The site on this transposase IS200-like domain-containing protein posed a mixed chemical problem. An exposed strand edge offered backbone hydrogen bonds, nonpolar side chains on either side of it needed covering, and a neighboring helix presented charged lysines. A binder had to suit all three at once.

Target sequence: MPHSYNKIWIHAIWATKARIPLVHQNIEQNVYQFISNQLREQGCPVRIINGMPDHIHCLFLLNPQKSIAEVIKQIKGSSSHFINQNNLIPEKFAWQTGYAAYSVSESGIEKVFQYIKCQKMHHRKKSFQEEYDAFIKLYGLNEH

Starting minibinder, 88 residues: MKKETVKDKKYIYKIKQEGNIVTARIYDKEGKELLGVIKLELKLDENGKPTPEYRQTAVHDPDTDLSDDEFVKVVKKALKSMKKLVAQ

Backbone model:
Amino acid sequence: MPHSYNKIWIHAIWATKARIPLVHQNIEQNVYQFISNQLREQGCPVRIINGMPDHIHCLFLLNPQKSIAEVIKQIKGSSSHFINQNNLIPEKFAWQTGYAAYSVSESGIEKVFQYIKCQKMHHRKKSFQEEYDAFIKLYGLNEH
Amino acid sequence: MKKETVKDKKYIYKIKQEGNIVTARIYDKEGKELLGVIKLELKLDENGKPTPEYRQTAVHDPDTDLSDDEFVKVVKKALKSMKKLVAQ
Repeated sequence: MPHSYNKIWIHAIWATKARIPLVHQNIEQNVYQFISNQLREQGCPVRIINGMPDHIHCLFLLNPQKSIAEVIKQIKGSSSHFINQNNLIPEKFAWQTGYAAYSVSESGIEKVFQYIKCQKMHHRKKSFQEEYDAFIKLYGLNEH
Repeated sequence: MKKETVKDKKYIYKIKQEGNIVTARIYDKEGKELLGVIKLELKLDENGKPTPEYRQTAVHDPDTDLSDDEFVKVVKKALKSMKKLVAQ
């Protein structure tokens, strides 16, 4: 079968360490572009990356030869190194350990794309914690 | 419903299958702290058998000491055990 039958689009979300708002608009495009390039190098085509100073959303196609965990570990590690080596942020930068990542159905891709595109609009009234909690509830991951 | 508990020196993996939903909850070695959750939603064919298509959710709990690098190893083991349970 062609690789198309294994298409898994991923919506991934993670935050800056302690959710300190460090990825401001003056540097965010450098960070997003670097992450996009790292995803492509891993064989993960990127649909969109956006976020707020305290968190990132990515929508990407998962390389069928890699796990979600491998991809996210690599892009978080390489992007924090990039930020620090280029002094994009005065403080020592780190991402928060942890993330949430969800498969997106073909029919849901456009809705997720628009949601990510409009991140600055959404967060004028909602915190990252509220958004994260809503995602956990939506995907049924908040109970044992 | 099928379920299985798998453990190694560091972690406990509680795996459960309810229909087409397979969930692995990963705990510390005492079984007290939830470190992450992997959920697979299998797409079934006309005969109720799993197809290669599935939906995946992965959550690495940010309030734990488990690094993203170590989480890669944990997920690999969890996925192997989940696939084994589905095949039983």

All structures and binding effects described here came from computation rather than experiment.

In the starting model, the binder's fifth strand paired with the target's edge: binder Gln56, Ala58 and His60 made backbone hydrogen bonds with target Ser103, Ala101 and Tyr99, respectively. The binder's helix laid Phe71 against target Tyr99, and Val72 and Val75 against target Ala69, while its Asp68 and Asp69 formed salt bridges with target Lys76 and Lys73. Each mutant carried one binder substitution, chosen by a script, and was compared with the baseline, the best design up to that point.

## Mutant 1: position 58

Ala58 to Lys was predicted to be severely damaging. The alanine had rested against target Ile68 and paired with the backbone of target Ala101, whereas lysine only grazed Ala101. Binder Lys39 also lost target Tyr139 and Leu141, and new contacts formed around target Tyr5. A long, charged side chain probably could not fit in the middle of the paired strand.

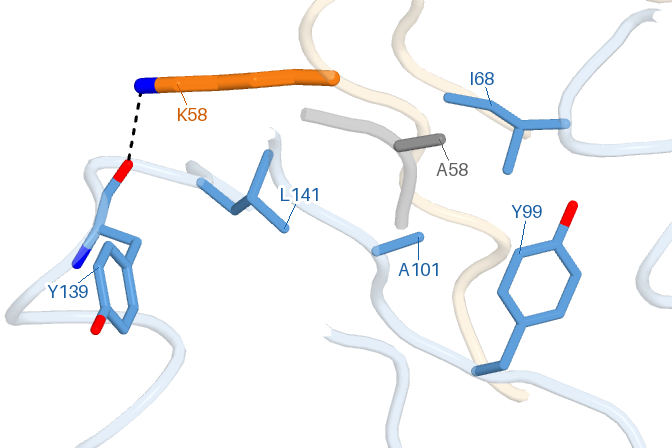
Ala58 to Lys, with the old side chain in gray, the new in orange, and target residues including Ile68 and Ala101 in blue. Here and below, any dashes link polar atoms that lie close in one sampled model; the description keeps to bonds found in a majority of the models.

## Mutant 2: position 68

Asp68 to Gly was predicted to be tolerated, without benefit. This helix position gave up its salt bridge with target Lys76 and its hydrogen bond to the backbone of target Gly98. The binder shifted, its Gln56 losing bonds to target Ser103 while its Arg25 gained bonds to target Gly140 and Asn142. Either the aspartate contributed little or the new pose compensated. Ties were not carried forward, so aspartate stayed.

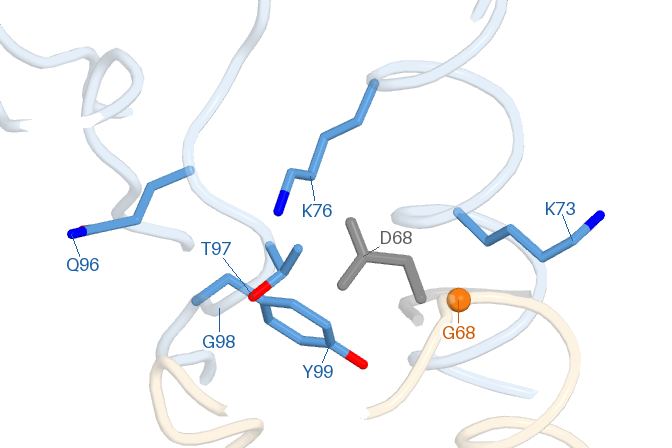
Asp68 to Gly, with target Lys73, Lys76 and Gly98.

## Mutant 3: position 71

Phe71 to Leu was inferior by the score. Leucine still reached target Tyr99 from the helix, but the binder's fifth strand lost packing against target Ile8, Ile68 and Leu141, while the following loop gained polar contacts. The larger aromatic ring may have supported the arrangement of helix and strand in a way that leucine could not.

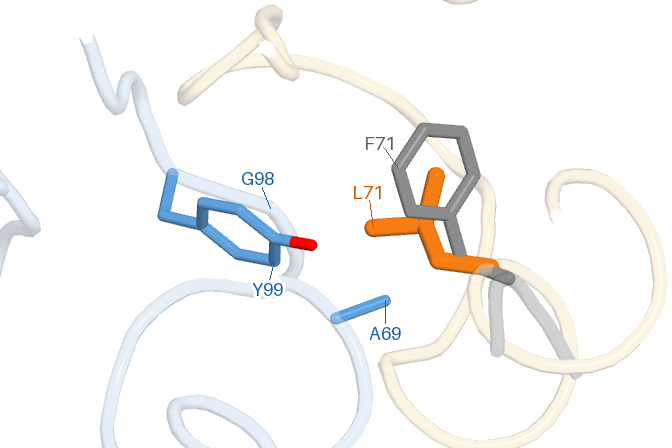
Phe71 to Leu, with target Ala69, Gly98 and Tyr99.

## Mutant 4: position 71

Phe71 to Lys was expected to hurt badly. No reliable arrangement of the complex emerged, so the new contacts could not be read. Replacing the ring beside target Tyr99 with a flexible, charged chain plausibly disrupted nonpolar packing that leucine had partly preserved.

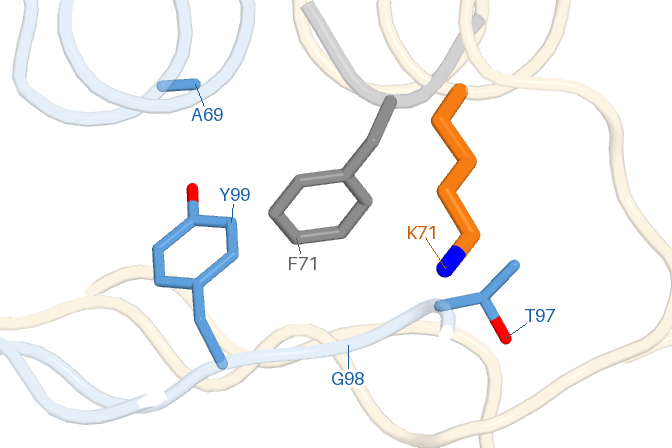
Phe71 to Lys, with target Ala69, Thr97 and Tyr99.

## Mutant 5: position 72

Val72 to Thr was predicted to be damaging. Threonine kept the helix's contacts with target Ala69, Glu70 and Lys73 and added a hydrogen bond to the Ala69 backbone. Elsewhere, packing was both gained and lost. The two side chains are similar in shape, so the new bond may not have repaid the cost of stripping water from a hydroxyl. The starting design remained the baseline.

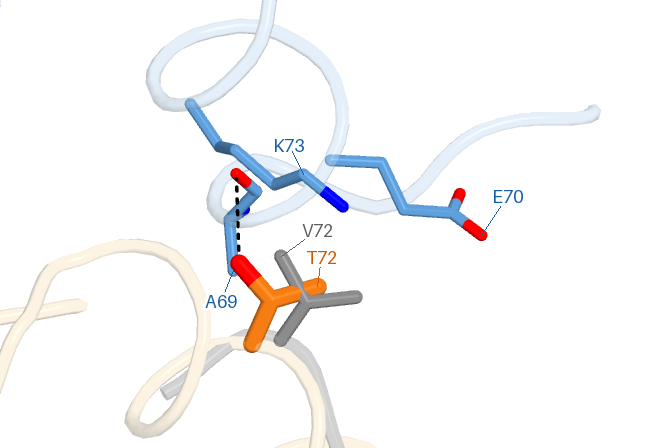
Val72 to Thr, with target Ala69, Glu70 and Lys73.

## Mutant 6: position 61

Asp61 to Lys was predicted to be advantageous, and the mutant became the baseline. At the end of the fifth strand, aspartate had made no lasting target contact, and lysine only brushed target Gly98. A hydrogen bond with target Gln96 passed from binder Pro62 to Asp63. These small changes did not explain the gain, though removing a negative charge from an acidic stretch of the binder may have contributed.

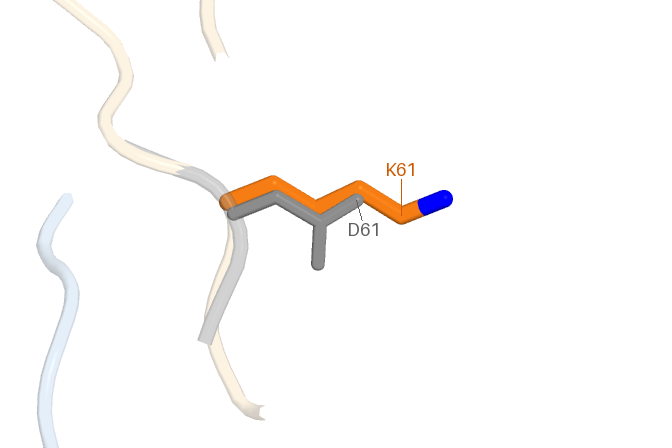
Asp61 to Lys, with no target residue near enough to draw.

## Mutant 7: position 74

Val74 to Ala was level with the baseline by the score. Neither side chain engaged the target steadily from this helix position, so trimming it removed nothing evident from the interface. Valine was retained.

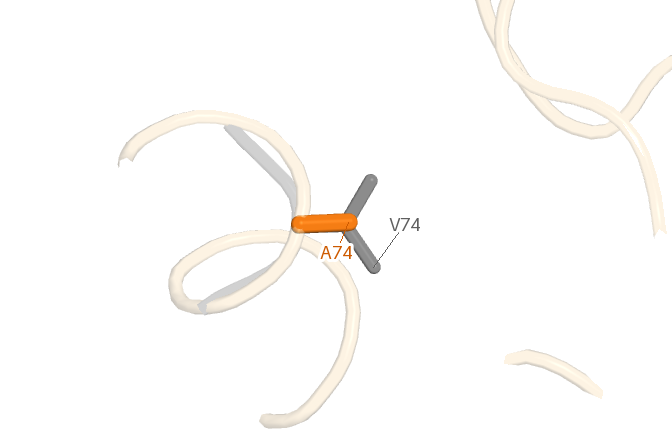
Val74 to Ala, with no target residue close enough to appear.

## Mutant 8: position 68

Asp68 to Glu was expected neither to help nor to hurt. The longer acid preserved the contacts with target Lys73, Lys76 and Gly98 and also reached target Tyr99. Together with the glycine result, this suggested a permissive position, despite its conspicuous salt bridge.

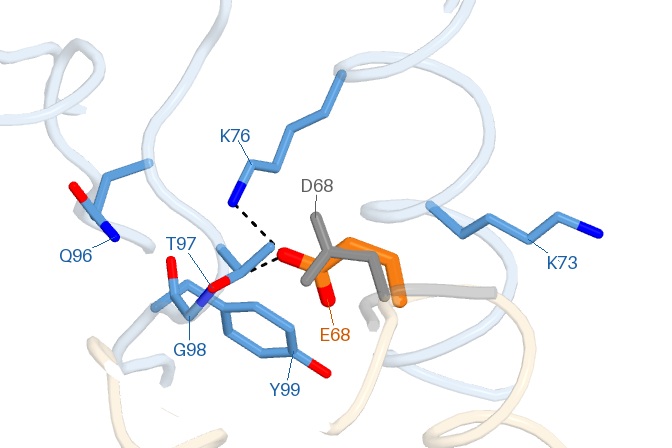
Asp68 to Glu, with target Lys73, Lys76, Gly98 and Tyr99.

## Mutant 9: position 58

Ala58 to Gly was far superior by the score and joined Lys61 in the baseline. Glycine itself made only glancing contacts, giving up alanine's packing against target Ile68 and its backbone bond with target Ala101. Its neighbors did more: binder Arg55 moved from target Ser103 to Ile8, and binder Gln56 gained target Leu62 and a bond to the backbone of target Lys66.

In the new baseline, the strand pairing had slipped by one residue. Target Ser103, Ala101 and Tyr99 now paired with binder Thr57, Val59 and Lys61. Because side chains alternate sides along a strand, this also changed their partners, placing binder Val59 against target Ile68 and binder His60 against target Ile136 and Leu141. Glycine's small size and backbone freedom probably allowed this better fit, consistent with the poor result for bulky lysine.

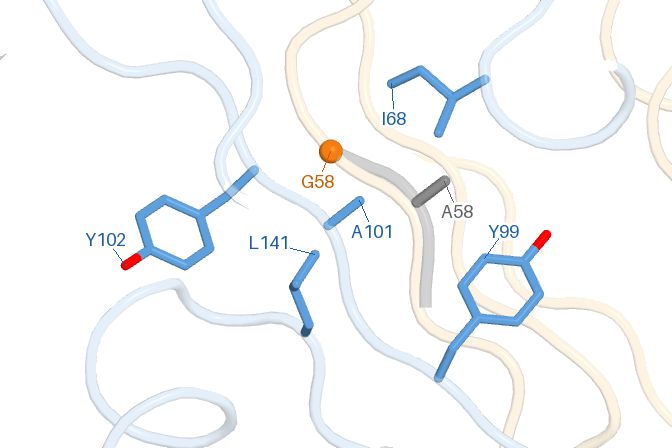
Ala58 to Gly, with target Ile68, Ala101, Tyr102 and Leu141.

## Mutant 10: position 55

Arg55 to Lys was predicted to be tolerated but offered no gain. Lysine kept this strand position against target Ile8 while losing arginine's packing and hydrogen bond with target Tyr5. Those interactions appeared dispensable, at least with a long, positive side chain still present.

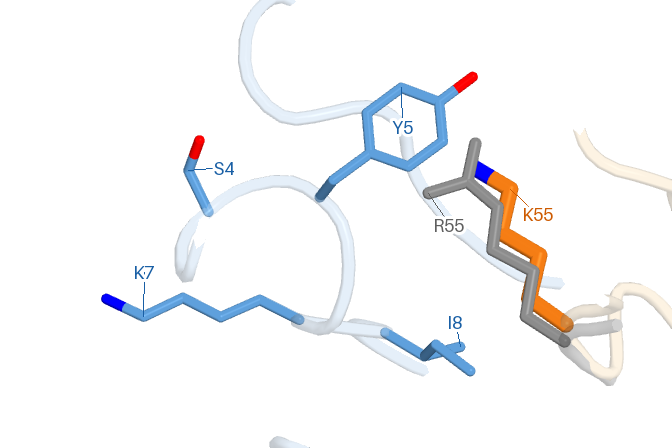
Arg55 to Lys, with target Tyr5 and Ile8.

## Mutant 11: position 61

Lys61 to Leu was expected to hurt, and lysine stayed. Leucine preserved the backbone pairing with target Tyr99 and the packing against target Gly98 and Tyr99, but lost lysine's hydrogen bond to the backbone of target Thr97. Binder Asp63 and Thr64 also lost their bonds to that target loop, and gains elsewhere did not compensate. Lysine probably suited the spot by combining a chain that could pack with a polar tip.

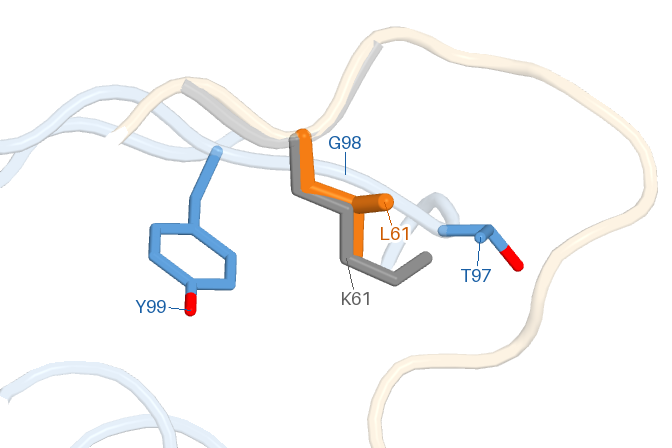
Lys61 to Leu, with target Thr97, Gly98 and Tyr99.

## Mutant 12: position 43

By the score, Lys43 to Leu was neither superior nor inferior. The loop lysine had lain against target Tyr5 and bonded to it through its own backbone, whereas leucine merely skimmed target Ser4. Once more, a contact near the target's amino terminus seemed expendable.

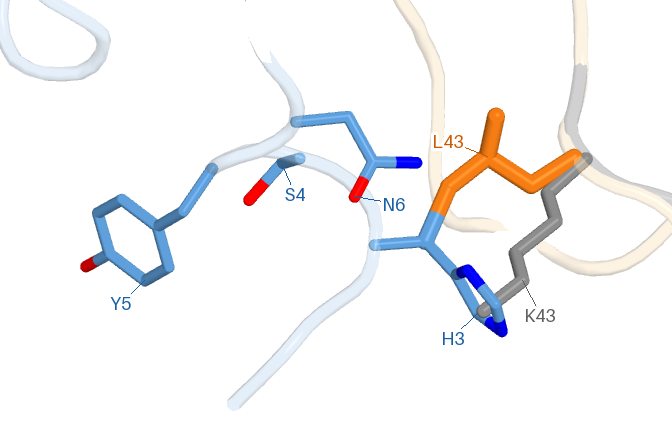
Lys43 to Leu, with target Ser4 and Tyr5.

## Mutant 13: position 60

His60 to Met was predicted to be neutral. From the paired strand, methionine covered target Ile136 and Leu141 as histidine had, but lacked the hydrogen bond to the Leu141 backbone. Binder Leu42 gained a backbone bond to target Tyr5. Covering the nonpolar patch may have mattered more than histidine's polar contact.

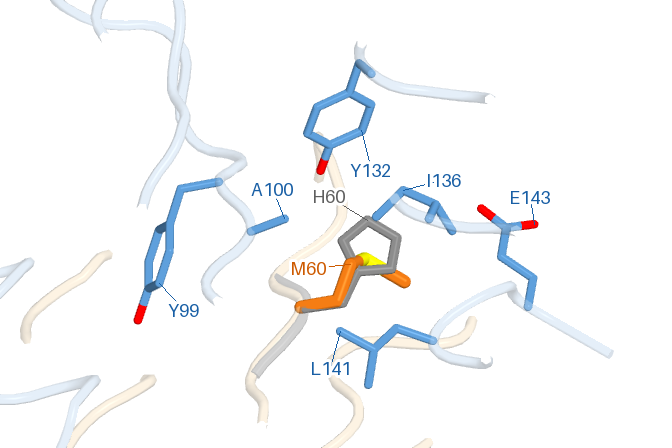
His60 to Met, with target Tyr132, Ile136 and Leu141.

## Mutant 14: position 27

Tyr27 to Trp was expected to make little difference. On the third strand, tyrosine had only just reached target Glu143 and His144, and the larger ring settled against Glu143. Extra contact with this charged, possibly mobile tail brought no evident reward.

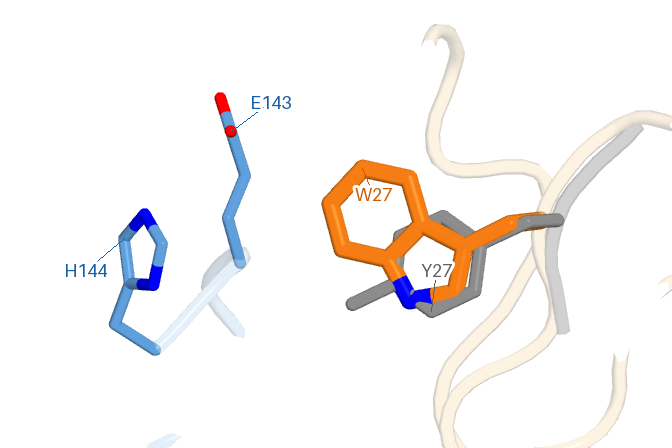
Tyr27 to Trp, with target Glu143 and His144.

## Mutant 15: position 53

Glu53 to Asp roughly matched the baseline by the score. Shortening this loop residue kept its charge and removed faint contacts with target Tyr5 and Asn6, which had probably contributed little.

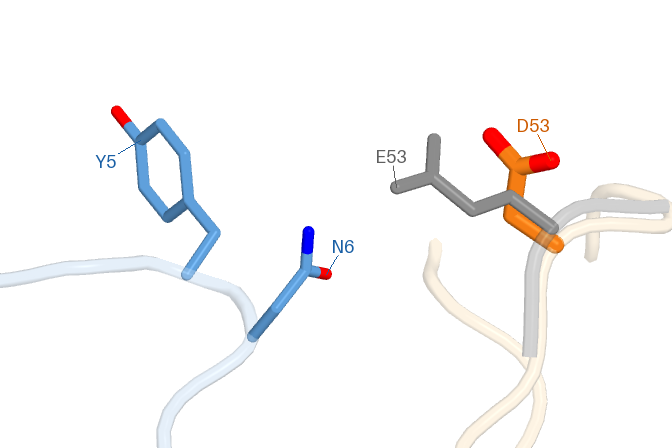
Glu53 to Asp, with target Tyr5 and Asn6.

## Mutant 16: position 34

Leu34 to Pro was predicted to be tolerated, with no improvement. Proline retained leucine's contact with target Glu143, and binder Leu42 picked up a backbone bond to target Tyr5. The loop apparently accommodated proline's restricted backbone.

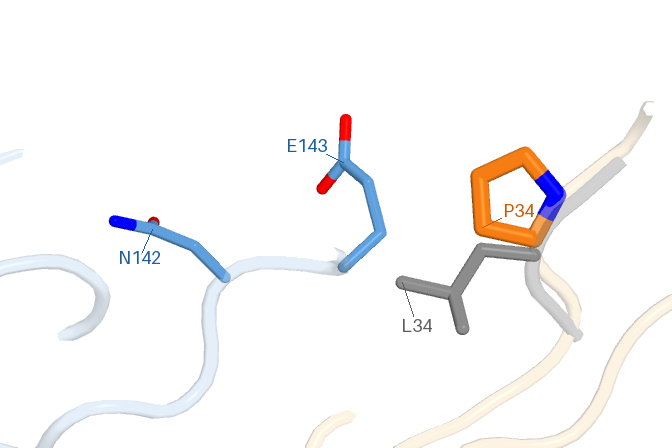
Leu34 to Pro, with target Asn142 and Glu143.

## Mutant 17: position 34

For Leu34 to Lys, neither help nor harm was expected. Like leucine, lysine lay against target Glu143, but no salt bridge appeared. Placing opposite charges together often yields little where water can surround both.

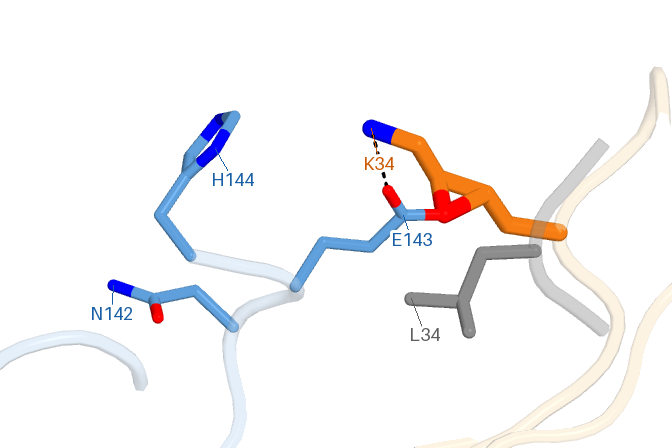
Leu34 to Lys, with target Asn142, Glu143 and His144.

## Mutant 18: position 60

His60 to Ile was on a par with the baseline by the score. Isoleucine kept target Ile136 and Leu141 covered, added target Tyr102 and dropped histidine's hydrogen bond. The bond from binder Leu42 to target Tyr5 appeared again. As with methionine, a different shape seemed able to serve this patch equally well.

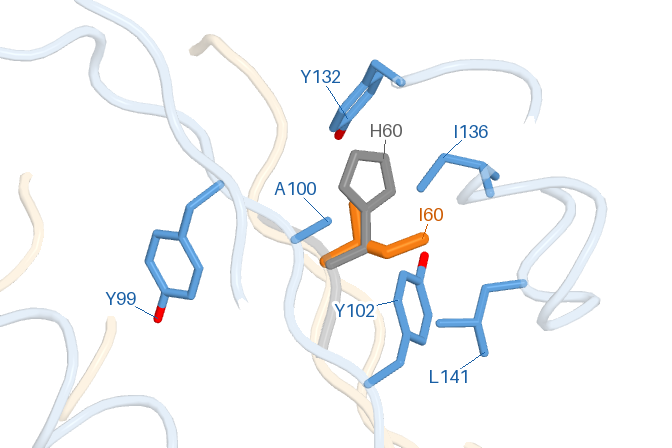
His60 to Ile, with target Tyr102, Ile136 and Leu141.

## Mutant 19: position 53

Glu53 to Pro was predicted to be tolerated, without advantage. Proline sat against target Tyr5, which glutamate had only grazed. Neither the loop's negative charge nor closer contact here appeared to matter much.

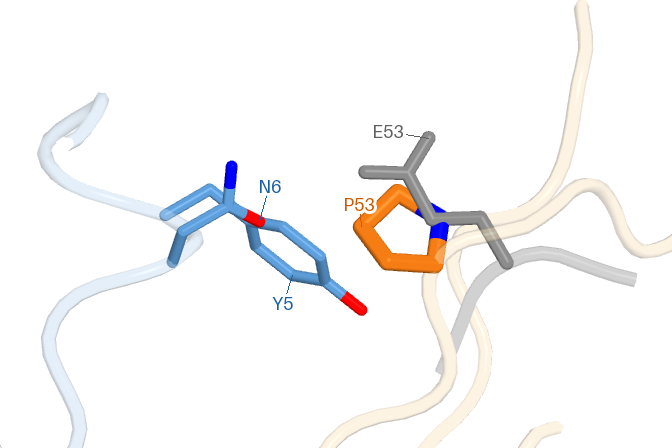
Glu53 to Pro, with target Tyr5 and Asn6.

## What the predictions favored

The best design carried two substitutions, Asp61 to Lys and Ala58 to Gly. It was far superior to the start by the score, and its interface was predicted with confidence.

Final sequence: MKKETVKDKKYIYKIKQEGNIVTARIYDKEGKELLGVIKLELKLDENGKPTPEYRQTGVHKPDTDLSDDEFVKVVKKALKSMKKLVAQ

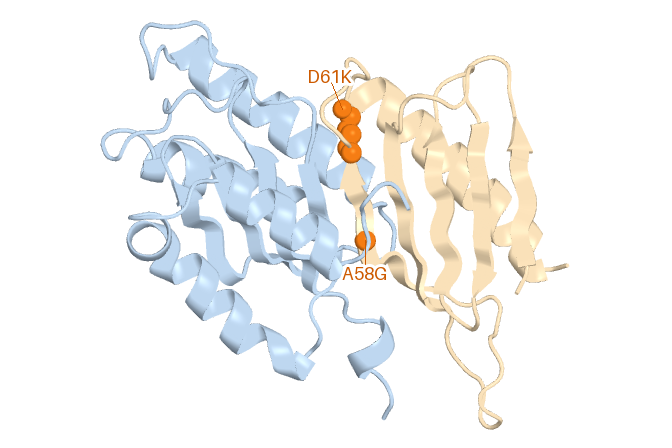
The whole final complex, with the target in pale blue, the binder in pale orange and the side chains that differ from the start as orange spheres.

The predictions favored a binder strand paired with target Tyr99, Ala101 and Ser103 through positions 61, 59 and 57. Glycine was the best residue tried at binder position 58, although it was tested only alongside Lys61. At binder position 61, lysine surpassed aspartate before the pairing slipped and leucine afterward. Binder position 60 accepted histidine, methionine or isoleucine, each large enough to cover target Ile136 and Leu141.

On the binder's helix, the preference was for aromatic Phe71 against target Tyr99 and nonpolar Val72 against target Ala69. Binder Gln56, Thr57, Val59, Asp69 and Val75 also lined the modelled interface but were never varied. Substitutions at binder position 68, or facing either end of the target chain, made little difference. The choices to avoid were lysine at binder positions 58 and 71 above all, followed by leucine at 61 or 71 and threonine at 72.